The target was a YabP/YqfC family sporulation protein from Eubacteriales.

Target sequence: MTQVHFYDQTCVHVDGYRQIVSFDTTQVLLRCKKNMLVIEGNALRIASFDEAEITVRGDIAAVRWKVEEAEKHA

Starting antibody Fv, numbered sequentially along each chain: VH: QVQLVESGGGLVQPGRSLRLSCAASGFTFSSHIMHWVRQVPGKGLEWVSGILNLGDLAVYADFVKGRFTIARDNAKNSLFLQMNSLRAEDTALYYCAKFSRIGGRDYYAMDVWGQGTTVTVSS VL: AIQMTQSPSSLSASVGDRVTITCRTSQTIDSYLNWYQQKPGKAPKLLIYDASSLQSGVPSRFSGSGYGTDFTLTISSLQPEDFATYFCQQDYVQRAAFGQGTKVEIK

Computed backbone of the complex, before any changes:
């Protein structure tokens, strides 16, 4: 199970992620069992992580499940 | 065009150090997690290490613990592997690899690899 | 760590043969398994991702299947350019792992 815990507007802890797939200062993408979890904000950094849990600090704006994008023509 | 070019390999004695480099071009380097993967004669491919986009966090295979350090310089589009306390079993062809979103899908994989640089550790 | 075991370690086949390579994992990796092809002197090339999806430019004679712990790569009619070593790789967790490889040789 994926659990997301907010600590004020500056820290998010996720339990039950599988893989960090992308990270920059405005967005962290985590692959979970079925879906991609998106952490959005500013000045984001990964404060700690292990195989199942991750802590992201910064100015947290949102945490959302990413809807898989439809295939696009060039 | 995406290119990864490794360098810094060579022949060294056990216990010595080498620093491998990987020069990246043709993509936004700082947008990608990067990996080192080695090919050991007789054992095939072994994942060595990965480093997050900004270079602040890294993960290592268990066999590397304490001996190798992965690093990146996003301003110079460069990835590095500092290899200390080298052992004979570290003899391999070392590749850097780009971790990328594949096609139009939310799936990520090591899609582009360099040609590799050879490290030989022997007395 | 997730152990990846390929079978067979090597095989000999003729052009036109159907070739099947298996990969078994020590724990479920759902569909997060990739297949790489490596020709002598060249870097590995991504062939199949997410167990069964073909990478762009990969001929349709290649197919992948499986879910959980048992995965299969199939070449429906072997061509001369398919003689290579094939590796499975799990992409389920942050620490990647590869199978030991399967060498496909000319009979």
């Amino acid at each position: 199970m994926t659990q997301v815990h907010f600590y004020d507007q500056t820290c998010v802890h996720v339990d039950g992620y599988r893989q960090i797939v992308s990270f920059d200062t405005t967005q962290v993408l985590l692959r979970c069992k079925k879906n991609m979890l998106v952490i959005e904000g500013n000045a984001l950094r990964i404060a700690s992580f292990d195989e199942a849990e991750i802590t992201v600090r910064g100015d947290i704006a949102a945490v959302r499940w990413k809807v898989e994008e439809a295939e696009k023509h060039a | 065009q995406v290119q990864l070019v490794e360098s810094g390999g060579g022949l060294v004695q056990p216990g010595r150090s080498l620093r491998l480099s990987c020069a990246a071009s043709g993509f936004t380097f700082s947008s990608h997690i990067m990996h080192w993967v080695r090919q050991v004669p007789g054992k095939g491919l072994e994942w060595v290490s990965g480093i997050l986009n900004l270079g602040d966090l890294a993960v290592y295979a268990d066999f590397v613990k304490g001996r190798f350090t992965i690093a990146r310089d996003n301003a110079k589009n460069s990835l590095f592997l500092q290899m200390n306390s080298l052992r004979a079993e570290d003899t391999a062809l070392y590749y850097c690899a780009k971790f990328s979103r594949i096609g139009g899908r939310d799936y990520y994989a090591m899609d582009v690899w360099g040609q590799g640089t050879t490290v030989t550790v022997s007395s | 760590a997730i152990q990846m075991t390929q079978s067979p370690s090597s095989l000999s086949a003729s052009v036109g043969d159907r070739v099947t390579i298996t990969c078994r994992t020590s724990q479920t990796i759902d569909s997060y398994l990739n297949w790489y092809q490596q020709k002598p002197g060249k870097a590995p090339k991504l062939l199949i991702y997410d167990a069964s999806s073909l990478q762009s430019g990969v001929p349709s004679r290649f197919s992948g299947s499986g879910y959980g712990t048992d995965f299969t790569l199939t070449i429906s009619s072997l061509q001369p350019e398919d003689f290579a070593t094939y590796f499975c790789q799990q992409d389920y967790v942050q620490r990647a792992a590869f199978g030991q490889g399967t060498k496909v040789e000319i009979k």

All structures and effects described here are predictions from a structural model, and none was verified by measurement.

## Variant 1: Y92D and Q94F

Light-chain Y92D and Q94F altered two CDR-L3 residues. Tyr92 had packed against target Arg18 and hydrogen-bonded to Arg18 and Arg31, while Gln94 lay against Ile20 and bonded to its backbone. With these changes, the starting design was predicted to remain much the better binder. No reliable pose emerged, perhaps because aromatic packing and a polar anchor were removed together.

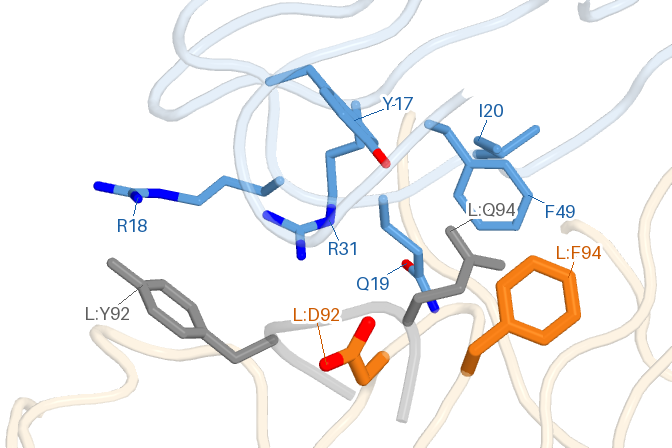
Light-chain Y92D and Q94F overlaid on the earlier pose near target Arg18, Gln19 and Ile20, with old side chains gray, new ones orange and target residues blue. Here and below, any dashes link polar atoms that lie close in one sampled model; some don't hold up in repeat predictions, and the text doesn't count them.

## Variant 2: N53W and Y92D

Heavy-chain N53W replaced a CDR-H2 residue that touched target Phe23 and bonded to its backbone, while light-chain Y92D again removed the ring beside Arg18. The pair severely hurt predicted binding. The complex could not be modelled with confidence. Two failures sharing Y92D suggested that a negative charge could not replace the ring, although neither isolated it.

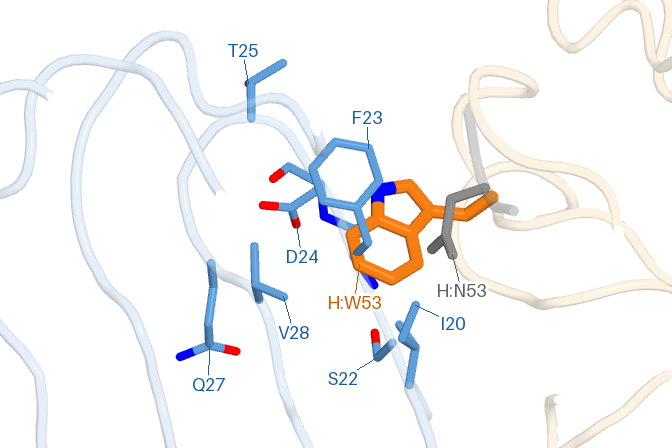
Heavy-chain N53W overlaid on the earlier pose near target Ser22, Phe23 and Asp24.

## Variant 3: D106E and D30L

Heavy-chain D106E lengthened a CDR-H3 acid that touched target Met36 and paired with Lys66; light-chain D30L replaced the CDR-L1 partner of target Lys33. The computed consequence for complex formation was negligible. Glu106 preserved the old contacts and Leu30 packed against Lys33, suggesting that nonpolar contact could substitute for that salt bridge.

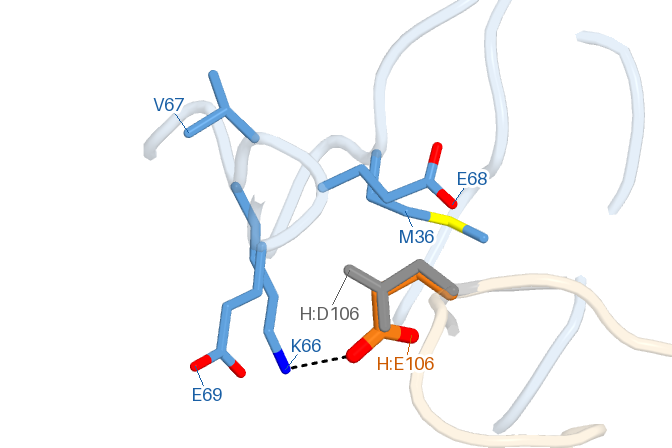
Heavy-chain D106E beside target Met36 and Lys66.

## Variant 4: L52F and L54F

Heavy-chain L52F and L54F enlarged CDR-H2 leucines resting on target Ile20 and Phe23, respectively. The variant was predicted to outperform the starting design, and both changes were carried forward. Phe52 additionally reached target Phe49, and Phe54 extended to Asp24 and Thr25. The rings probably covered this largely hydrophobic surface more fully.

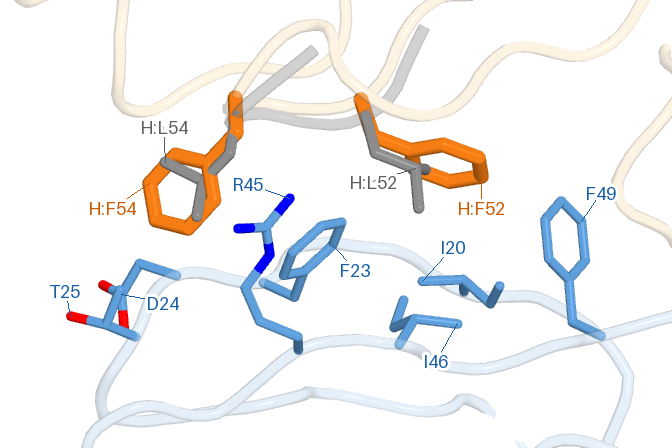
Heavy-chain L52F and L54F near target Ile20, Phe23 and Phe49.

## Variant 5: V59L and D91F

Heavy-chain V59L altered a contact with target Phe49, and light-chain D91F replaced a residue hydrogen-bonded to target Gln19 and, through the backbone, Arg31. Modelled binding suffered greatly relative to the best design so far. No dependable pose was found. A bulky ring unable to hydrogen-bond to Gln19 was a plausible cause, although Leu59 could not be excluded.

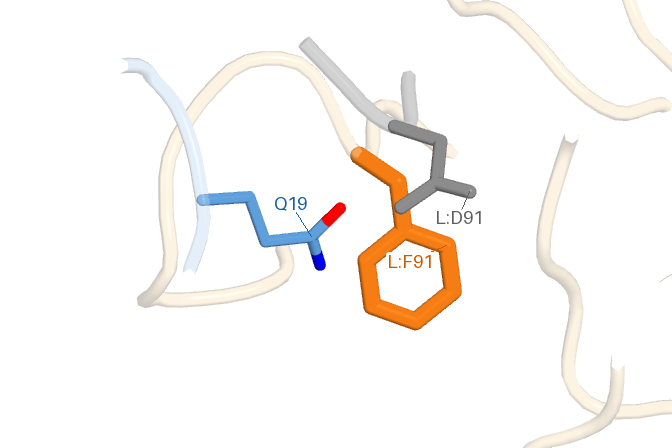
Light-chain D91F beside target Gln19.

## Variant 6: I33Q and F99M

Heavy-chain Ile33 in CDR-H1 and Phe99 in CDR-H3 both packed against target Val21. The predicted result of I33Q and F99M was a large loss in complex formation. The binder had no reliable placement, possibly because a polar amide and a flexible methionine enclosed the valine poorly.

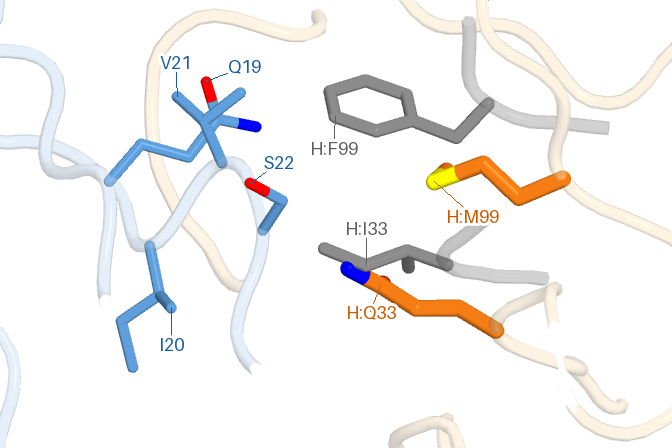
Heavy-chain I33Q and F99M around target Val21.

## Variant 7: F99I and D30E

Heavy-chain F99I changed the same ring beside target Val21, while light-chain D30E lengthened an acid then paired with target Arg18 and Lys33. The best design so far was expected to bind far better than this variant. Again the pose was uncertain. Since D30E preserved the charge, loss of Phe99 was the likelier explanation.

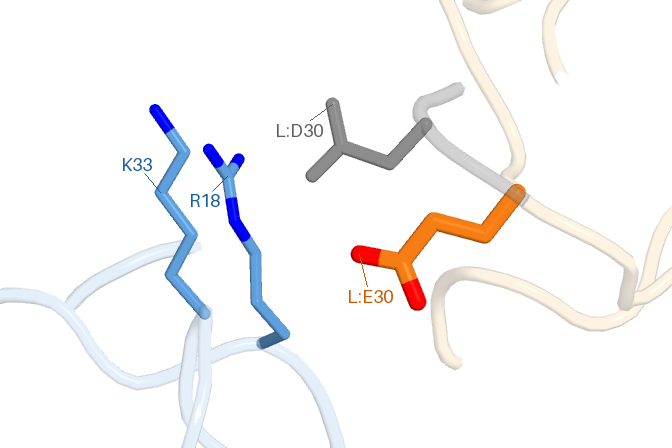
Light-chain D30E near target Arg18 and Lys33.

## Variant 8: N53D and Y108N

Heavy-chain N53D placed a charge at a position touching target Phe23, and heavy-chain Y108N shortened a CDR-H3 residue lying against target Val21 and Met36. Together they sharply weakened predicted binding. No trustworthy complex was obtained; either change could have left polar groups against a hydrophobic surface.

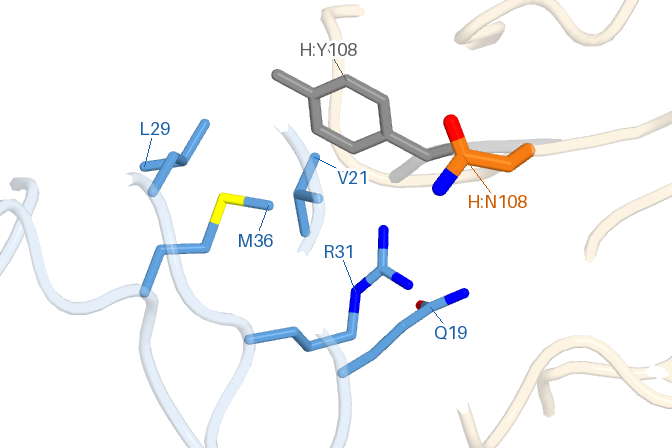
Heavy-chain Y108N near target Val21, Leu29 and Met36.

## Variant 9: G55Q and D91N

Heavy-chain G55Q added a side chain at a CDR-H2 position without stable target contact. Light-chain D91N neutralized the residue bonded to target Gln19 and Arg31. The computed effect on complex formation was a large gain, and both changes were retained. Gln55 packed against target Phe23, Arg45 and Ile46 and bonded to the Ile46 backbone, while Asn91 kept the existing hydrogen bonds. The new anchor offered a plausible explanation, but neutralization may also have contributed.

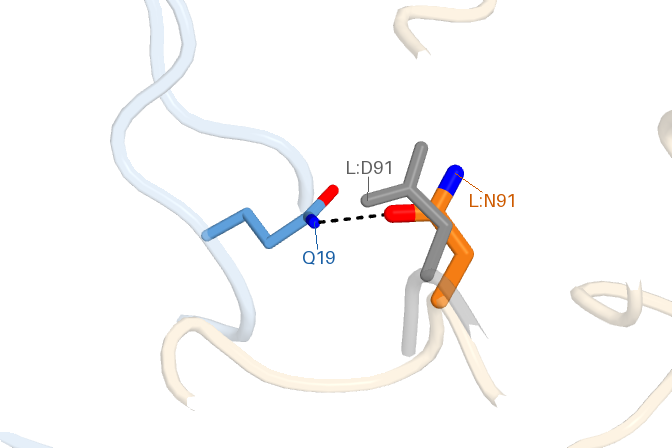
Light-chain D91N beside target Gln19.

## Variant 10: I102L and R105S

Heavy-chain I102L and R105S affected peripheral CDR-H3 positions: Ile102 had no lasting contact, and Arg105 only grazed target Glu68. The variant was predicted to match the best design so far and was not adopted. Neither new residue engaged the target steadily, consistent with a minor role for both.

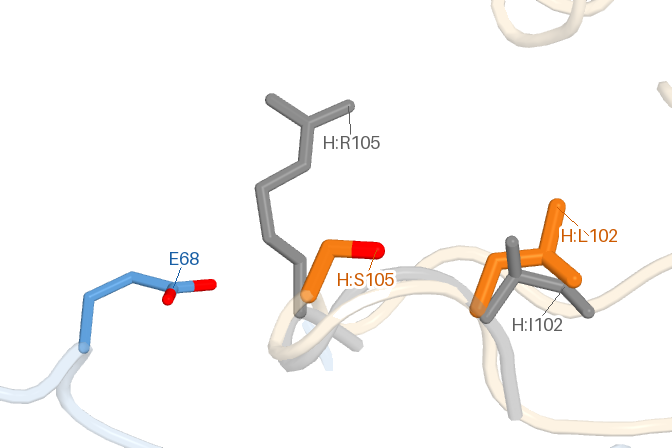
Heavy-chain I102L and R105S with target Glu68.

## Variant 11: R105S and D30Y

Heavy-chain R105S again removed the marginal contact with target Glu68, now alongside light-chain D30Y, which replaced the salt bridge to target Lys33. Modelled binding was essentially unchanged, and neither change was kept. Ser105 brushed target Lys72, and Tyr30 packed against Lys33, apparently compensating for the lost ion pair.

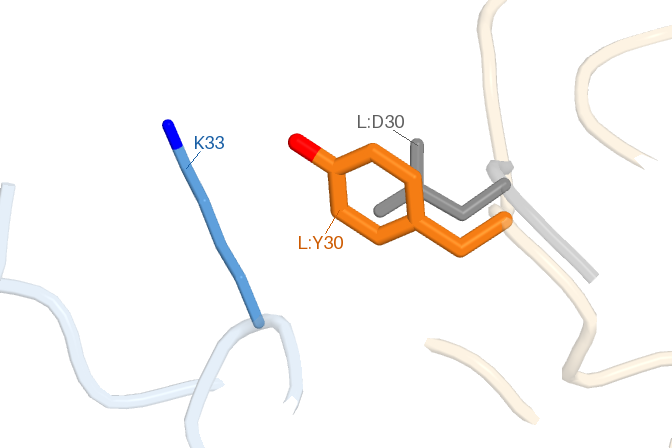
Light-chain D30Y beside target Lys33.

## Variant 12: D30Y and A96L

Light-chain D30Y, at the contact with target Lys33, was combined with light-chain A96L, at a CDR-L3 position without a steady partner. The predicted consequence was a gain in complex formation, and both were carried forward. Tyr30 now packed against target Lys33 and Lys34, Leu96 lightly touched Gln19, and several heavy-chain contacts shifted. Because D30Y had brought no gain in the previous pairing, Leu96 may have helped to reseat the binder.

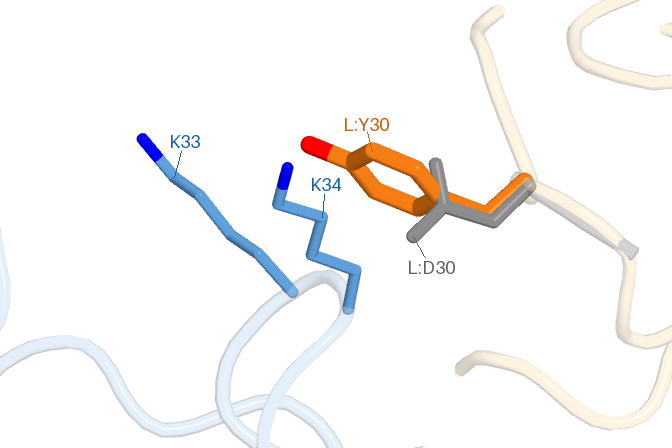
Light-chain D30Y near target Lys33 and Lys34, with the old binder overlaid on the new pose.

## Variant 13: Y107R and D50E

Heavy-chain Y107R replaced a residue with only slight contact to target Arg31; light-chain D50E altered a CDR-L2 residue with no stable contact. The variant was expected to bind about as well as the best design so far, which was kept. Neither replacement found a lasting partner, probably explaining the tolerance.

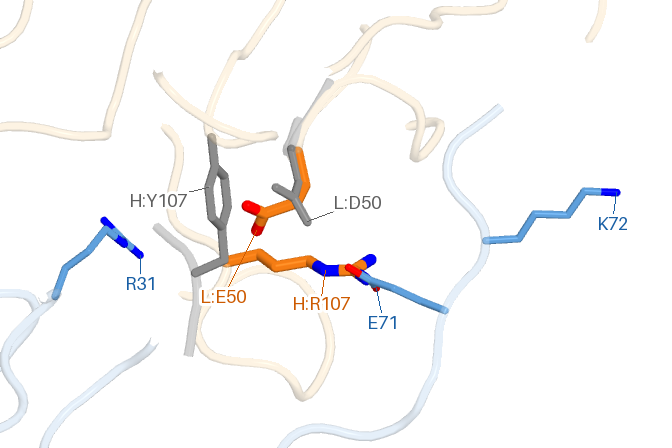
Heavy-chain Y107R and light-chain D50E near target Arg31, Glu71 and Lys72.

## Variant 14: F54L and Y30W

Heavy-chain F54L restored leucine against target Phe23 and Asp24, while light-chain Y30W enlarged the ring on target Lys33 and Lys34. The pair hurt predicted binding. Both residues retained the same partners, so the contacts did not explain the decline.

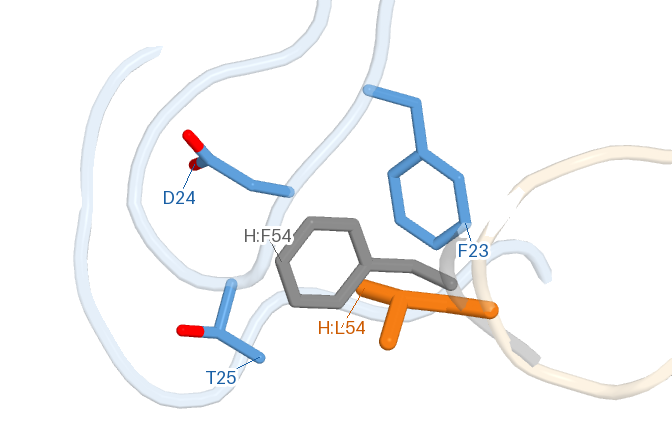
Heavy-chain F54L near target Phe23, Asp24 and Thr25.

## Variant 15: L57V and D106L

Heavy-chain L57V shortened a residue spanning target Phe23, Ile46 and Phe49. Heavy-chain D106L replaced the acid that touched target Leu29 and paired with Lys66. The computed outcome was a loss in complex formation. Val57 no longer reached Ile46, and Leu106 packed against Leu29, Met36 and Lys66 without a salt bridge. Either deficit could have been responsible.

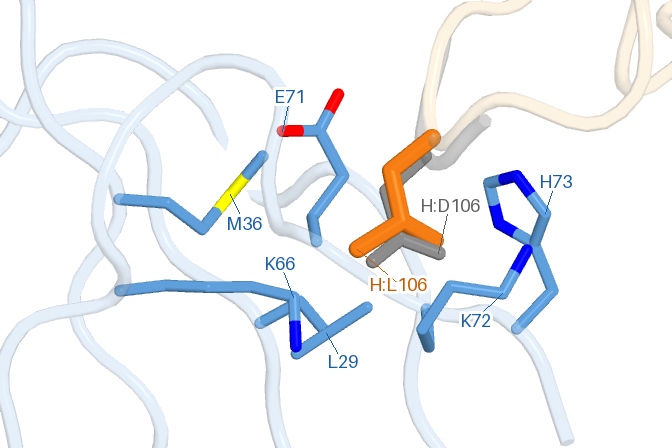
Heavy-chain D106L near target Leu29, Met36 and Lys66.

## Variant 16: V59I and V93T

Heavy-chain V59I enlarged a residue touching target Phe49, and light-chain V93T altered one whose backbone bonded to target Gln19. The variant was predicted to equal the best design so far and was not adopted. Both interactions persisted, presumably because the side chains remained similar in shape and the hydrogen bond depended on the main chain.

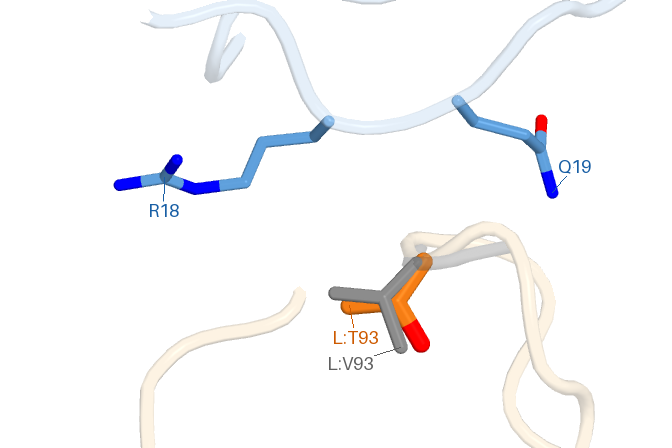
Light-chain V93T beside target Arg18 and Gln19.

## Variant 17: N53P and Y30D

Heavy-chain N53P replaced a residue by then scarcely touching target Phe23, while light-chain Y30D removed the ring from target Lys33 and Lys34. Modelled binding declined. Asp30 regained the Lys33 salt bridge but lacked contact with Lys34. Pro53 packed against Phe23, whereas heavy-chain Gln55 and Leu57 lost that contact, so a distorted CDR-H2 may have shared responsibility.

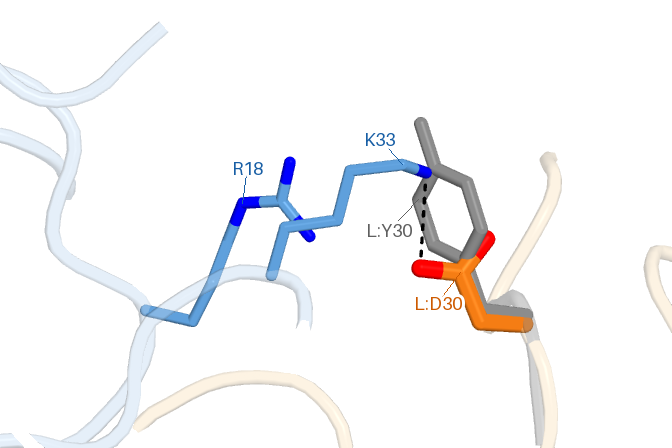
Light-chain Y30D near target Arg18 and Lys33, with the old binder overlaid on the new pose.

## Variant 18: S52V and Q94G

Light-chain S52V altered a residue at the margin of target Lys72. Light-chain Q94G removed a side chain that packed against target Gln19 and Ile20 and bonded to the Ile20 backbone. The predicted consequence for complex formation was a large loss. Val52 made no steady contact, and Gly94 retained only the backbone bond to target Arg18, making loss of the glutamine the more probable cause.

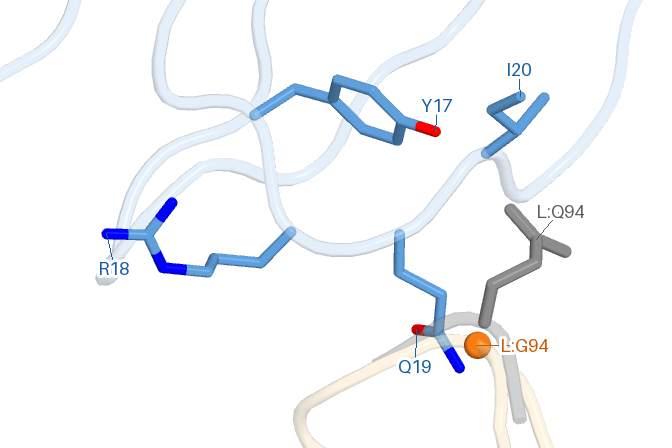
Light-chain Q94G near target Arg18, Gln19 and Ile20.

## The resulting design and what the target favored

Variant 12 was the best overall, with a confidently modelled interface and much stronger predicted binding than the starting design. It carried heavy-chain L52F, L54F and G55Q and light-chain D30Y, D91N and A96L.

Final sequence: VH: QVQLVESGGGLVQPGRSLRLSCAASGFTFSSHIMHWVRQVPGKGLEWVSGIFNFQDLAVYADFVKGRFTIARDNAKNSLFLQMNSLRAEDTALYYCAKFSRIGGRDYYAMDVWGQGTTVTVSS VL: AIQMTQSPSSLSASVGDRVTITCRTSQTIYSYLNWYQQKPGKAPKLLIYDASSLQSGVPSRFSGSGYGTDFTLTISSLQPEDFATYFCQQNYVQRLAFGQGTKVEIK

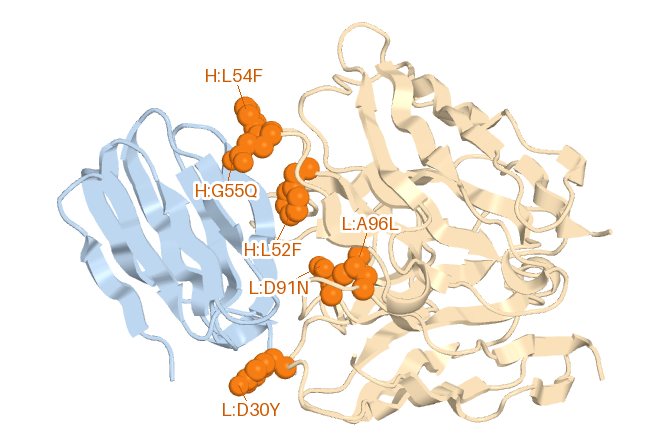
The final complex, with the target pale blue, the binder pale orange and side chains differing from the start shown as orange spheres.

The predictions favored broad coverage of target Ile20, Phe23, Ile46 and Phe49 by the heavy chain, with phenylalanines at 52 and 54, leucine at 57, valine or isoleucine at 59, and glutamine at 55 to reach the Ile46 backbone. They also favored an acid at heavy-chain 106, opposite target Lys66.

In the light chain, the preferred residues were Asn91 and Gln94 for hydrogen bonding to target Gln19 and Ile20, Tyr92 for packing against Arg18 and Arg31, and Tyr30, accompanied by Leu96, for covering Lys33 and Lys34.

Because changes were made in pairs, individual assignments remained inferences. With that qualification, the predictions argued against replacing heavy-chain Phe99 or Tyr108 near target Val21, and against phenylalanine at light-chain 91, aspartate at 92 or loss of glutamine at 94. Changes at peripheral positions, such as heavy-chain 102, 105 and 107 and light-chain 50, offered no predicted advantage.